Q: What surface of the target does this binder cover?

A: The target is a DUF4440 domain-containing protein from Pseudomonadota, and the binder, a nanobody, covers a patch of its strands along with nearby loops and part of a helix. The structures and binding effects described here are plausible, but all are computed rather than measured.

Q: Here are the sequences, each numbered sequentially, without an antibody numbering scheme.

Target: MQVEPIREEILRLERERCRALVARDLQALAGLMDDRLVHVHATGKVDDKAQYLEMVAQHIDFLRVERADMNVRVHGDTAIASGHLEQAIVLRESGEKRLMKAYATQVWIRSEGAWRQCAFQATNT

Starting binder: QLQLVESGGGLVQAGGSMRLSCAASRNIDRYVMGWHRQAPGKQRELVAKIDFGGIYYADSVKGRFTISRDNTKNTVYLQMNSLKVEDTAVYYCAAQFIYVPVEYWGQGTQVTVSS

The two are predicted to dock like this:
């Protein structure tokens, strides 16, 4: 079982997700997400893929998105990644800036040769 | 940024009714809105909220209190019926943005229920 190449790919995909958030690159974000995505915000709000992409498009500007101390566990076509998350954001409706620090767990699944995120959940620290 | 101003508090006899209002300084569509209260010597407690999963009430007020909102007026209400002396508290309006835990609080309005 070759886990290290998969771990490296998941970390690469997570870096791409962070880049795409800051760039508001909705096409790149959509390509990283499974169509049955469940995204749980730190508030407990649960978004599907379309709702999450609308939030990125319309409601939050991501100025900086960073990860630290990522742990990746691979179980066949499923990878579970967890680690620190720091986001500098602007709430578009108010113009207010916030720094969010959290620990996040996310699940990636491989289908037809591609890894896509199917779950994400963050808890504020 | 988001400012919340409560009104409608005051003195009321037990068994009476009172309606609290919370006026917001801007659109509240993307905020979870709620009412909290703090009785003397106690911690602030959630009374009612309207969030993305529905409307929630504390057990102590269920069936007696009703939370509602009027988005055209950026206003949230708390209708309080069958008031009890133990409902005496400062009542606070609170808002939380739906995507990130950013909270805003009003100054509070005193509700005093006399026997």
């Amino acid at each position: 079982m070759q886990v290290e190449p998969i771990r490296e790919e998941i970390l690469r995909l997570e870096r791409e997700r962070c880049r795409a958030l800051v760039a508001r690159d909705l096409q790149a974000l959509a390509g990283l997400m499974d169509d049955r995505l469940v995204h749980v915000h730190a508030t407990g709000k649960v978004d599907d893929k379309a709702q999450y992409l609308e939030m990125v498009a319309q409601h939050i500007d991501f100025l900086r998105v960073e990860r630290a101390d990522m742990n990746v566990r691979v179980h066949g076509d499923t990878a579970i990644a967890s680690g620190h998350l720091e986001q500098a954001i602007v709430l578009r409706e108010s113009g207010e800036k916030r720094l969010m620090k959290a620990y996040a767990t996310q699940v990636w699944i491989r289908s037809e040769g591609a890894w896509r995120q199917c779950a994400f959940q963050a808890t504020n620290t | 940024q988001l400012q919340l101003v409560e009104s409608g508090g005051g003195l009321v006899q037990a068994g009476g009714s009172m309606r609290l209002s919370c006026a917001a300084s801007r659109n509240i569509d993307r905020y979870v809105m709620g009412w909290h209260r703090q009785a003397p010597g106690k911690q602030r407690e959630l009374v009612a909220k309207i969030d993305f999963g529905g409307i929630y009430y504390a057990d102590s007020v269920k069936g007696r209190f009703t939370i509602s909102r009027d988005n055209t007026k950026n206003t949230v209400y708390l209708q309080m019926n069958s008031l009890k002396v133990e409902d005496t508290a400062v009542y606070y309006c609170a808002a939380q943005f739906i995507y990130v835990p950013v909270e805003y609080w009003g100054q509070g309005t005193q509700v005093t229920v006399s026997s």

Each step is compared with the working design, the best so far. Would F52R in CDR2 be expected to raise or lower binding?

A: Lower it, most likely. Binder F52 lies against target T43, G44 and K45, whereas arginine only grazes K45. Placing a positive charge beside that lysine may add to the cost.

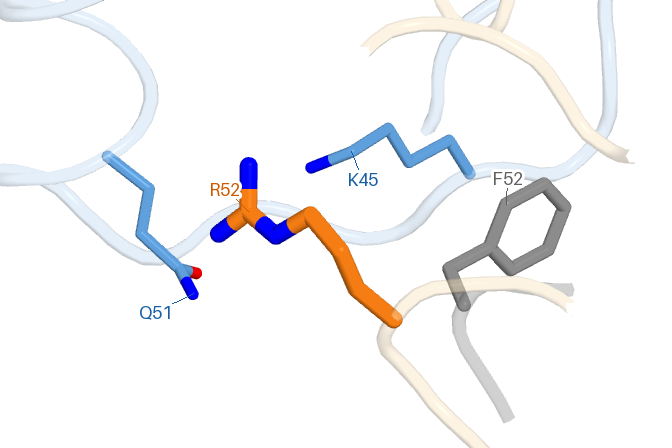
F52R near target K45 and Q51, with the old binder laid onto the new pose, the old side chain gray, the new one orange and target residues blue. Only one of the repeated predictions is pictured each time, with dashes for its possible hydrogen bonds; the description keeps to bonds found in a majority of the models.

Q: Would I98L in CDR3 make the binder better?

A: Probably not; it looks worse. Either residue touches target K45 and hydrogen-bonds through its backbone to target T43, so local contacts don't explain it. Elsewhere, binder R30 loses its salt bridge to target E93.

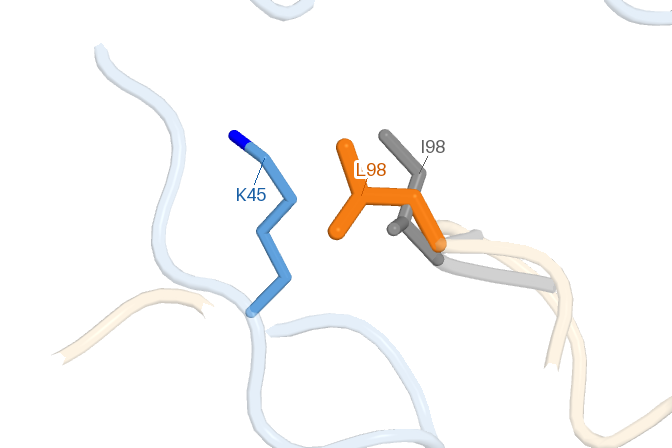
I98L beside target K45.

Q: Does F52T+P101I improve, impair or maintain predicted binding?

A: It likely maintains it, so the starting design stays. Threonine gives up the packing of binder F52, isoleucine keeps target T43 but loses N124, and the salt bridge from binder R30 goes. The contacts don't show why these losses are tolerated.

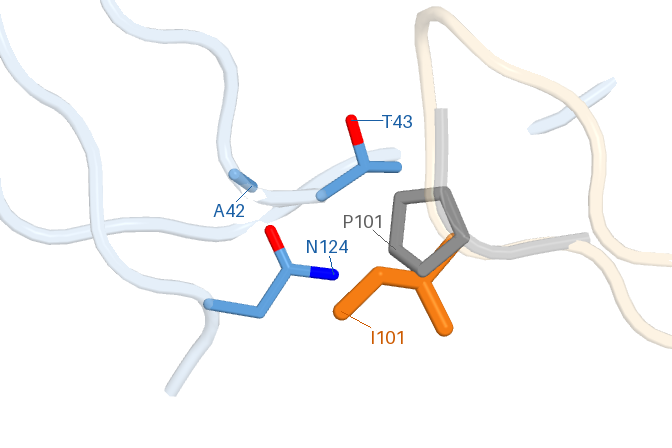
P101I with target A42, T43 and N124.

Q: Should F52Y+I98S raise or lower binding?

A: The prediction is lower. Tyrosine keeps target K45 but leaves T43 and G44, while serine preserves the isoleucine's contacts. Binder V102 also loses target L91. Either mutation could be responsible.

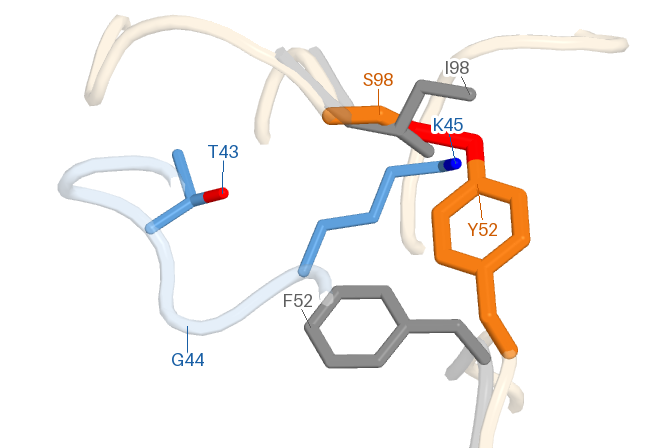
F52Y+I98S with target T43, G44 and K45.

Q: Would V102I in CDR3 make a better binder?

A: Probably, yes, and it enters the working design. Like valine, isoleucine rests on target L91 and R98. Its extra carbon may fill the space between the leucine and the arginine's aliphatic stem more snugly.

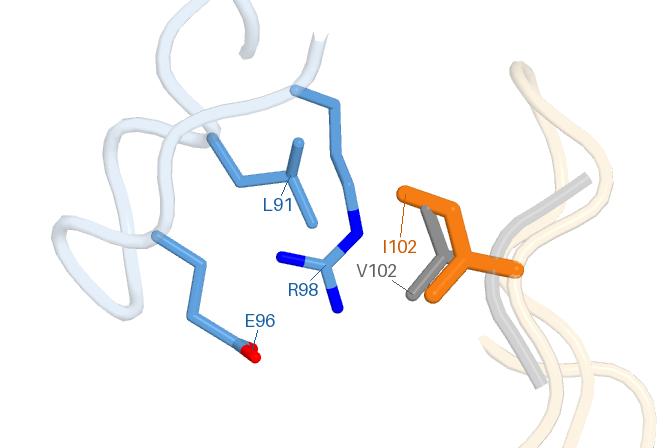
V102I with target L91, E96 and R98.

Q: What is the estimate for Q96L+Y99W, both in CDR3?

A: Predicted binding improves, and both are carried forward. Binder Q96 only brushes target T43, and leucine makes no lasting contact. Tryptophan keeps the tyrosine's packing on target H41, M55, H59 and I60, trading K45 for a hydrogen bond to D47, while binder R30 loses its hydrogen bond to target H59. A broad ring with an NH donor plausibly suits this partly polar site, though the step doesn't separate the mutations.

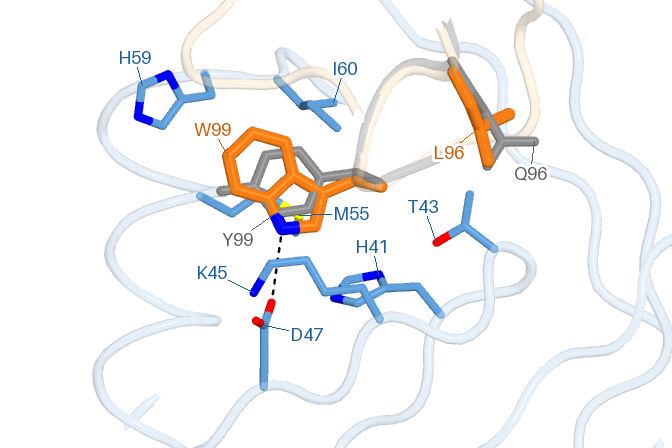
Q96L+Y99W with target H41, T43, K45, D47, M55, H59 and I60.

Q: Would V100I be expected to raise or lower binding?

A: Neither; it likely leaves binding unchanged, so valine stays. This CDR3 side chain moves from target I89 to target I60 and M100, apparently an even exchange of hydrophobic partners.

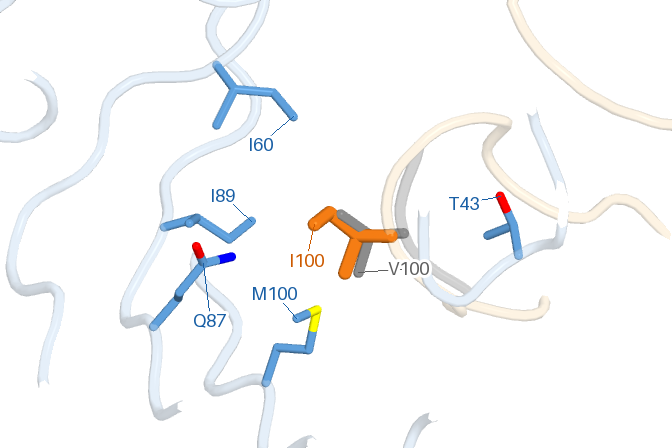
V100I with target I60, I89 and M100.

Q: Would N27H in CDR1 help?

A: Probably not; the design looks unchanged, and asparagine stays. Both side chains merely skim target E93, which suggests there is little here to gain or lose.

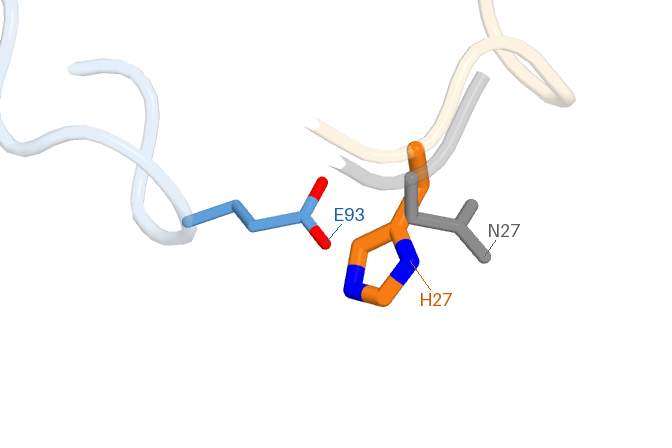
N27H beside target E93.

Q: How is F52W+I98V predicted to affect binding?

A: It likely maintains it, and neither mutation is adopted. Tryptophan covers target T43, G44 and K45 as phenylalanine does. Valine still touches target K45 and keeps the hydrogen bond to T43, which comes from the binder's backbone.

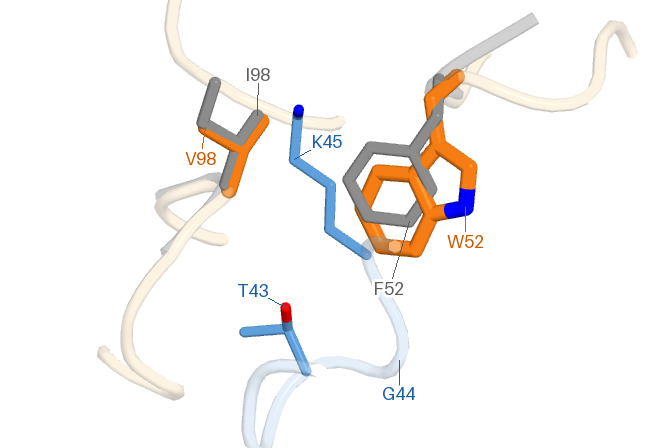
F52W+I98V with target T43, G44 and K45.

Q: Which way would F97Y+W99L move binding?

A: Sharply down, by prediction. In the working design, F97 sits on target I60 and L91, and W99 reaches from target H41 and D47 to the helix. The variant has no reliably modelled placement, so its contacts are unknown. Losing the large indole ring is a plausible cause, but this step alone cannot establish that.

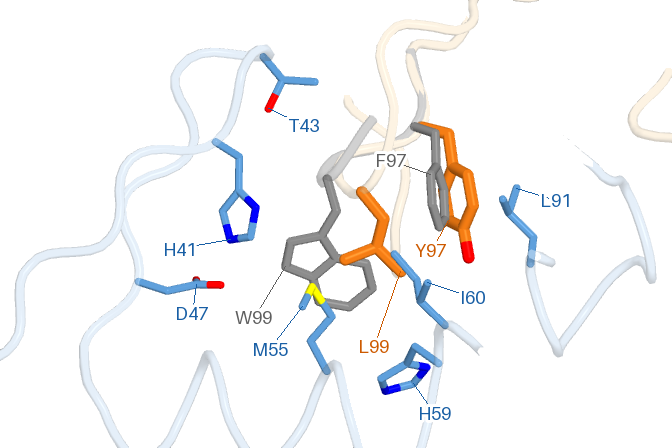
F97Y+W99L laid onto the earlier design's pose, with target H41, D47, M55, H59, I60 and L91.

Q: Would V100F make the binder better?

A: Probably, yes, and it joins the working design. Phenylalanine keeps the valine's contact with target I89 and adds I60, F62 and M100. Binder P101 and I102 now meet target M100 too. The ring seems to span a hydrophobic patch that valine and isoleucine cover only in part.

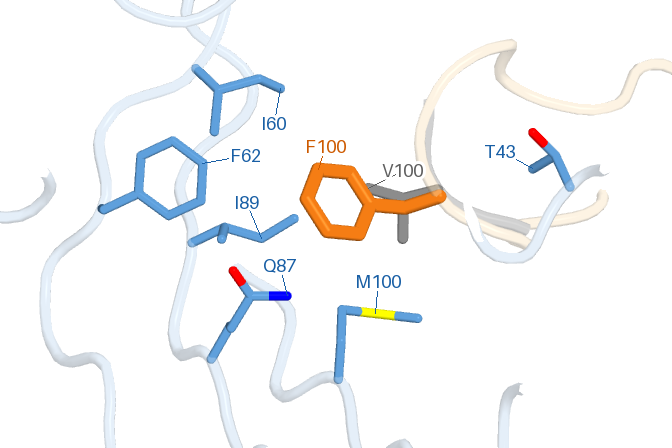
V100F with target I60, F62, I89 and M100.

Q: Estimate whether W99K improves, impairs or maintains binding.

A: It is predicted to impair it severely, leaving no trustworthy bound structure. Lysine might seem a natural partner for target D47, but a thin, charged chain presumably cannot replace the ring's packing against target H41, M55, H59 and I60.

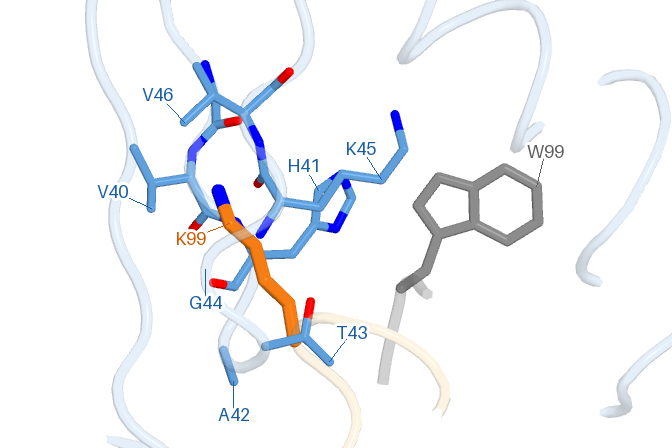
W99K laid onto the earlier design's pose, with target H39 through V46.

Q: Would F100W+I102H raise or lower expected binding?

A: Lower it greatly, most likely. Tryptophan keeps target I89 and M100 but shifts from I60 and F62 to R98 and L99. Histidine retains only target R98. Binder P101 loses target M100 and N124, and a new hydrogen bond from binder Y104 to target R98 doesn't compensate. An oversized ring, a polar group amid hydrophobic neighbours, or both could be at fault.

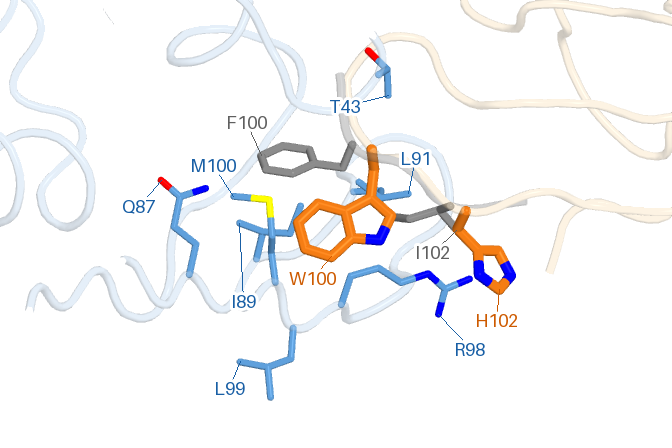
F100W+I102H with target I89, L91, R98, L99 and M100.

Q: Would Y31R+F52H be an improvement?

A: Probably not; it looks far worse, and how it would sit is uncertain. Binder Y31, in CDR1, only grazes target L91, while binder F52 covers target T43, G44 and K45. Both replacements are more polar, but their effects can't be told apart.

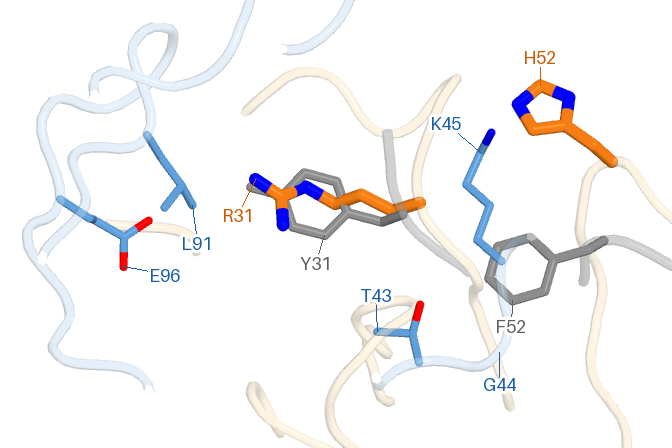
Y31R+F52H laid onto the earlier design's pose, with target T43, G44, K45, L91 and E96.

Q: What does P101N do to predicted binding?

A: It likely impairs it. Proline nestles against target A42, T43, M100 and N124, whereas asparagine holds only N124. Binder I98 also loses target K45, and binder I102 loses target M100. Since isoleucine is tolerated here alongside F52T, nonpolar character may matter more than proline's rigidity.

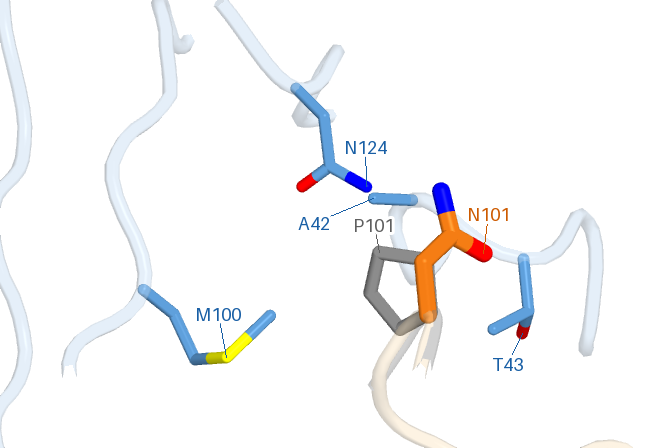
P101N with target A42, T43, M100 and N124.

Q: Would R30L+I102V be expected to strengthen or weaken binding?

A: Weaken it, most likely. Binder R30 again hydrogen-bonds to target H59 in the working design, and leucine keeps only the packing. Valine holds target R98 but loses L91 and M100, and binder P101 slips off target A42. This fits the earlier gain from V102I, though R30L may share the blame.

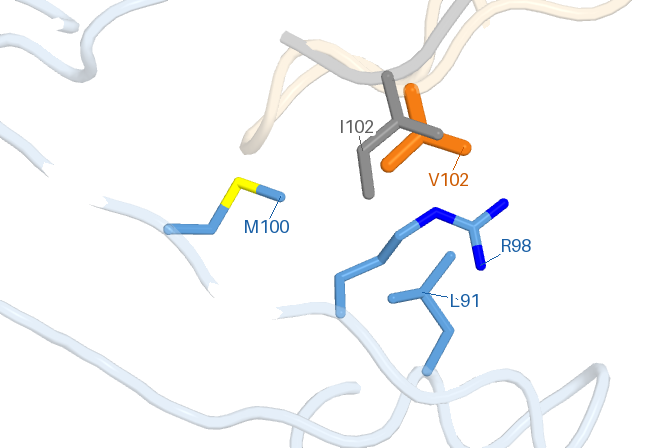
I102V with target L91, R98 and M100.

Q: Would F100L make a better binder?

A: Probably not; it looks worse. Leucine still reaches target I89 and M100 but not I60 or F62, and binder I102 loses target M100. Hydrophobicity alone seems insufficient without phenylalanine's reach and shape.

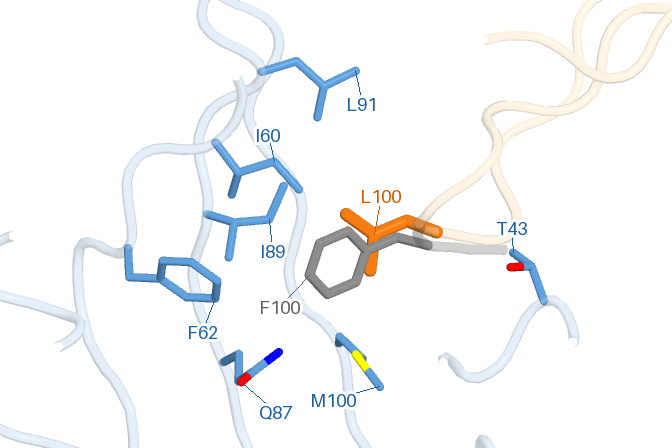
F100L with target I60, F62, I89 and M100.

Q: What is the estimate for F97Y alone?

A: Predicted binding is maintained, and phenylalanine stays. Both rings rest on target I60 and L91, so the hydroxyl appears neutral. That points to W99L as the main problem in F97Y+W99L.

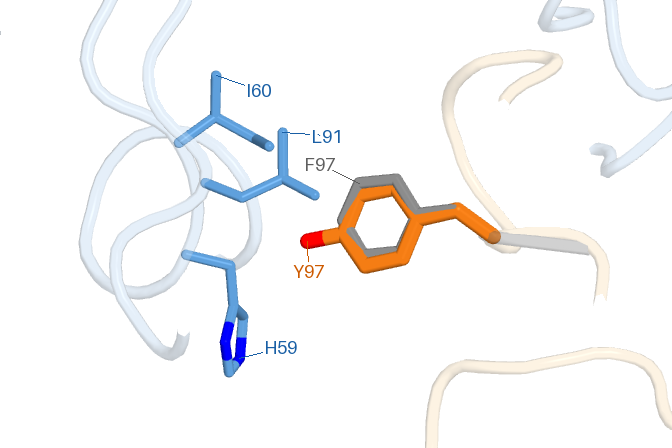
F97Y with target H59, I60 and L91.

Q: Would Y104F in CDR3 raise or lower binding?

A: It is expected to lower it. The ring still touches target E96, but without the hydroxyl it cannot hydrogen-bond there. Binder R26 also loses its hydrogen bond to the backbone of target E93, and both losses may contribute.

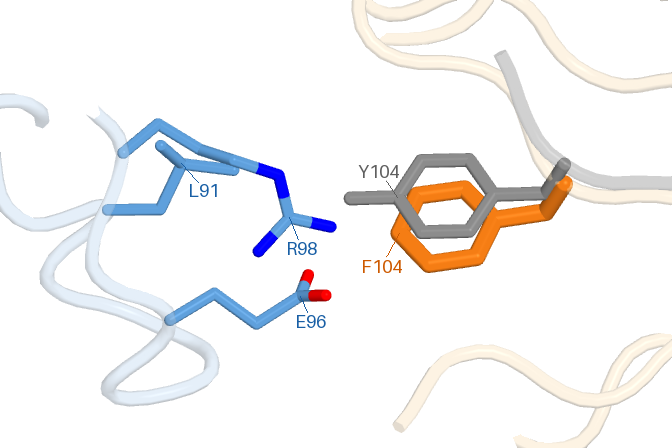
Y104F with target L91, E96 and R98.

Q: Which design comes out best overall?

A: The one carrying Q96L+Y99W+V100F+V102I, all in CDR3. It is predicted to bind far better than the start, with a confidently modelled interface.

Final binder: QLQLVESGGGLVQAGGSMRLSCAASRNIDRYVMGWHRQAPGKQRELVAKIDFGGIYYADSVKGRFTISRDNTKNTVYLQMNSLKVEDTAVYYCAALFIWFPIEYWGQGTQVTVSS

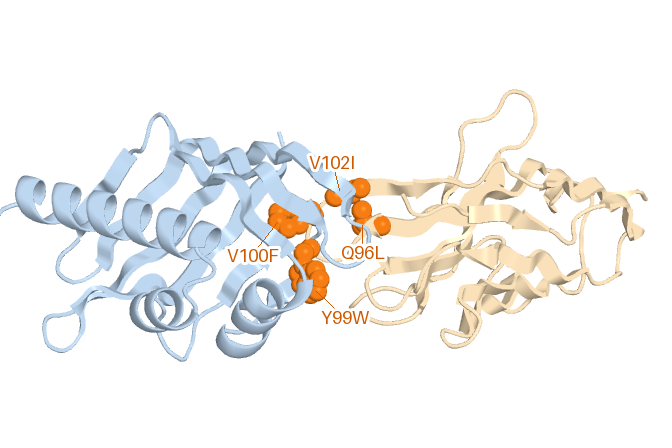
The whole final complex, with the target pale blue, the binder pale orange and the side chains that differ from the start as orange spheres.

Q: So what does this target want from a binder?

A: The predictions favor a largely hydrophobic CDR3 with closely fitted side chains. At binder position 99, that means tryptophan, lying against the helix and hydrogen-bonding to target D47. At 100, it means phenylalanine, spanning target I60, F62, I89 and M100. Around them, the binder does well with an aromatic ring at 97, proline at 101 and isoleucine at 102.

Toward the edges, they favor phenylalanine or possibly tryptophan at binder position 52, I98 with its backbone bond to target T43, and Y104 with its hydroxyl on target E96. They argue against lysine, and probably leucine, at binder position 99, as well as aliphatic residues at 100, asparagine at 101, arginine at 52 and leucine at 98. The pairs F100W+I102H and Y31R+F52H are also best avoided. Added bulk appears to pay where it extends the packing without displacing its neighbours.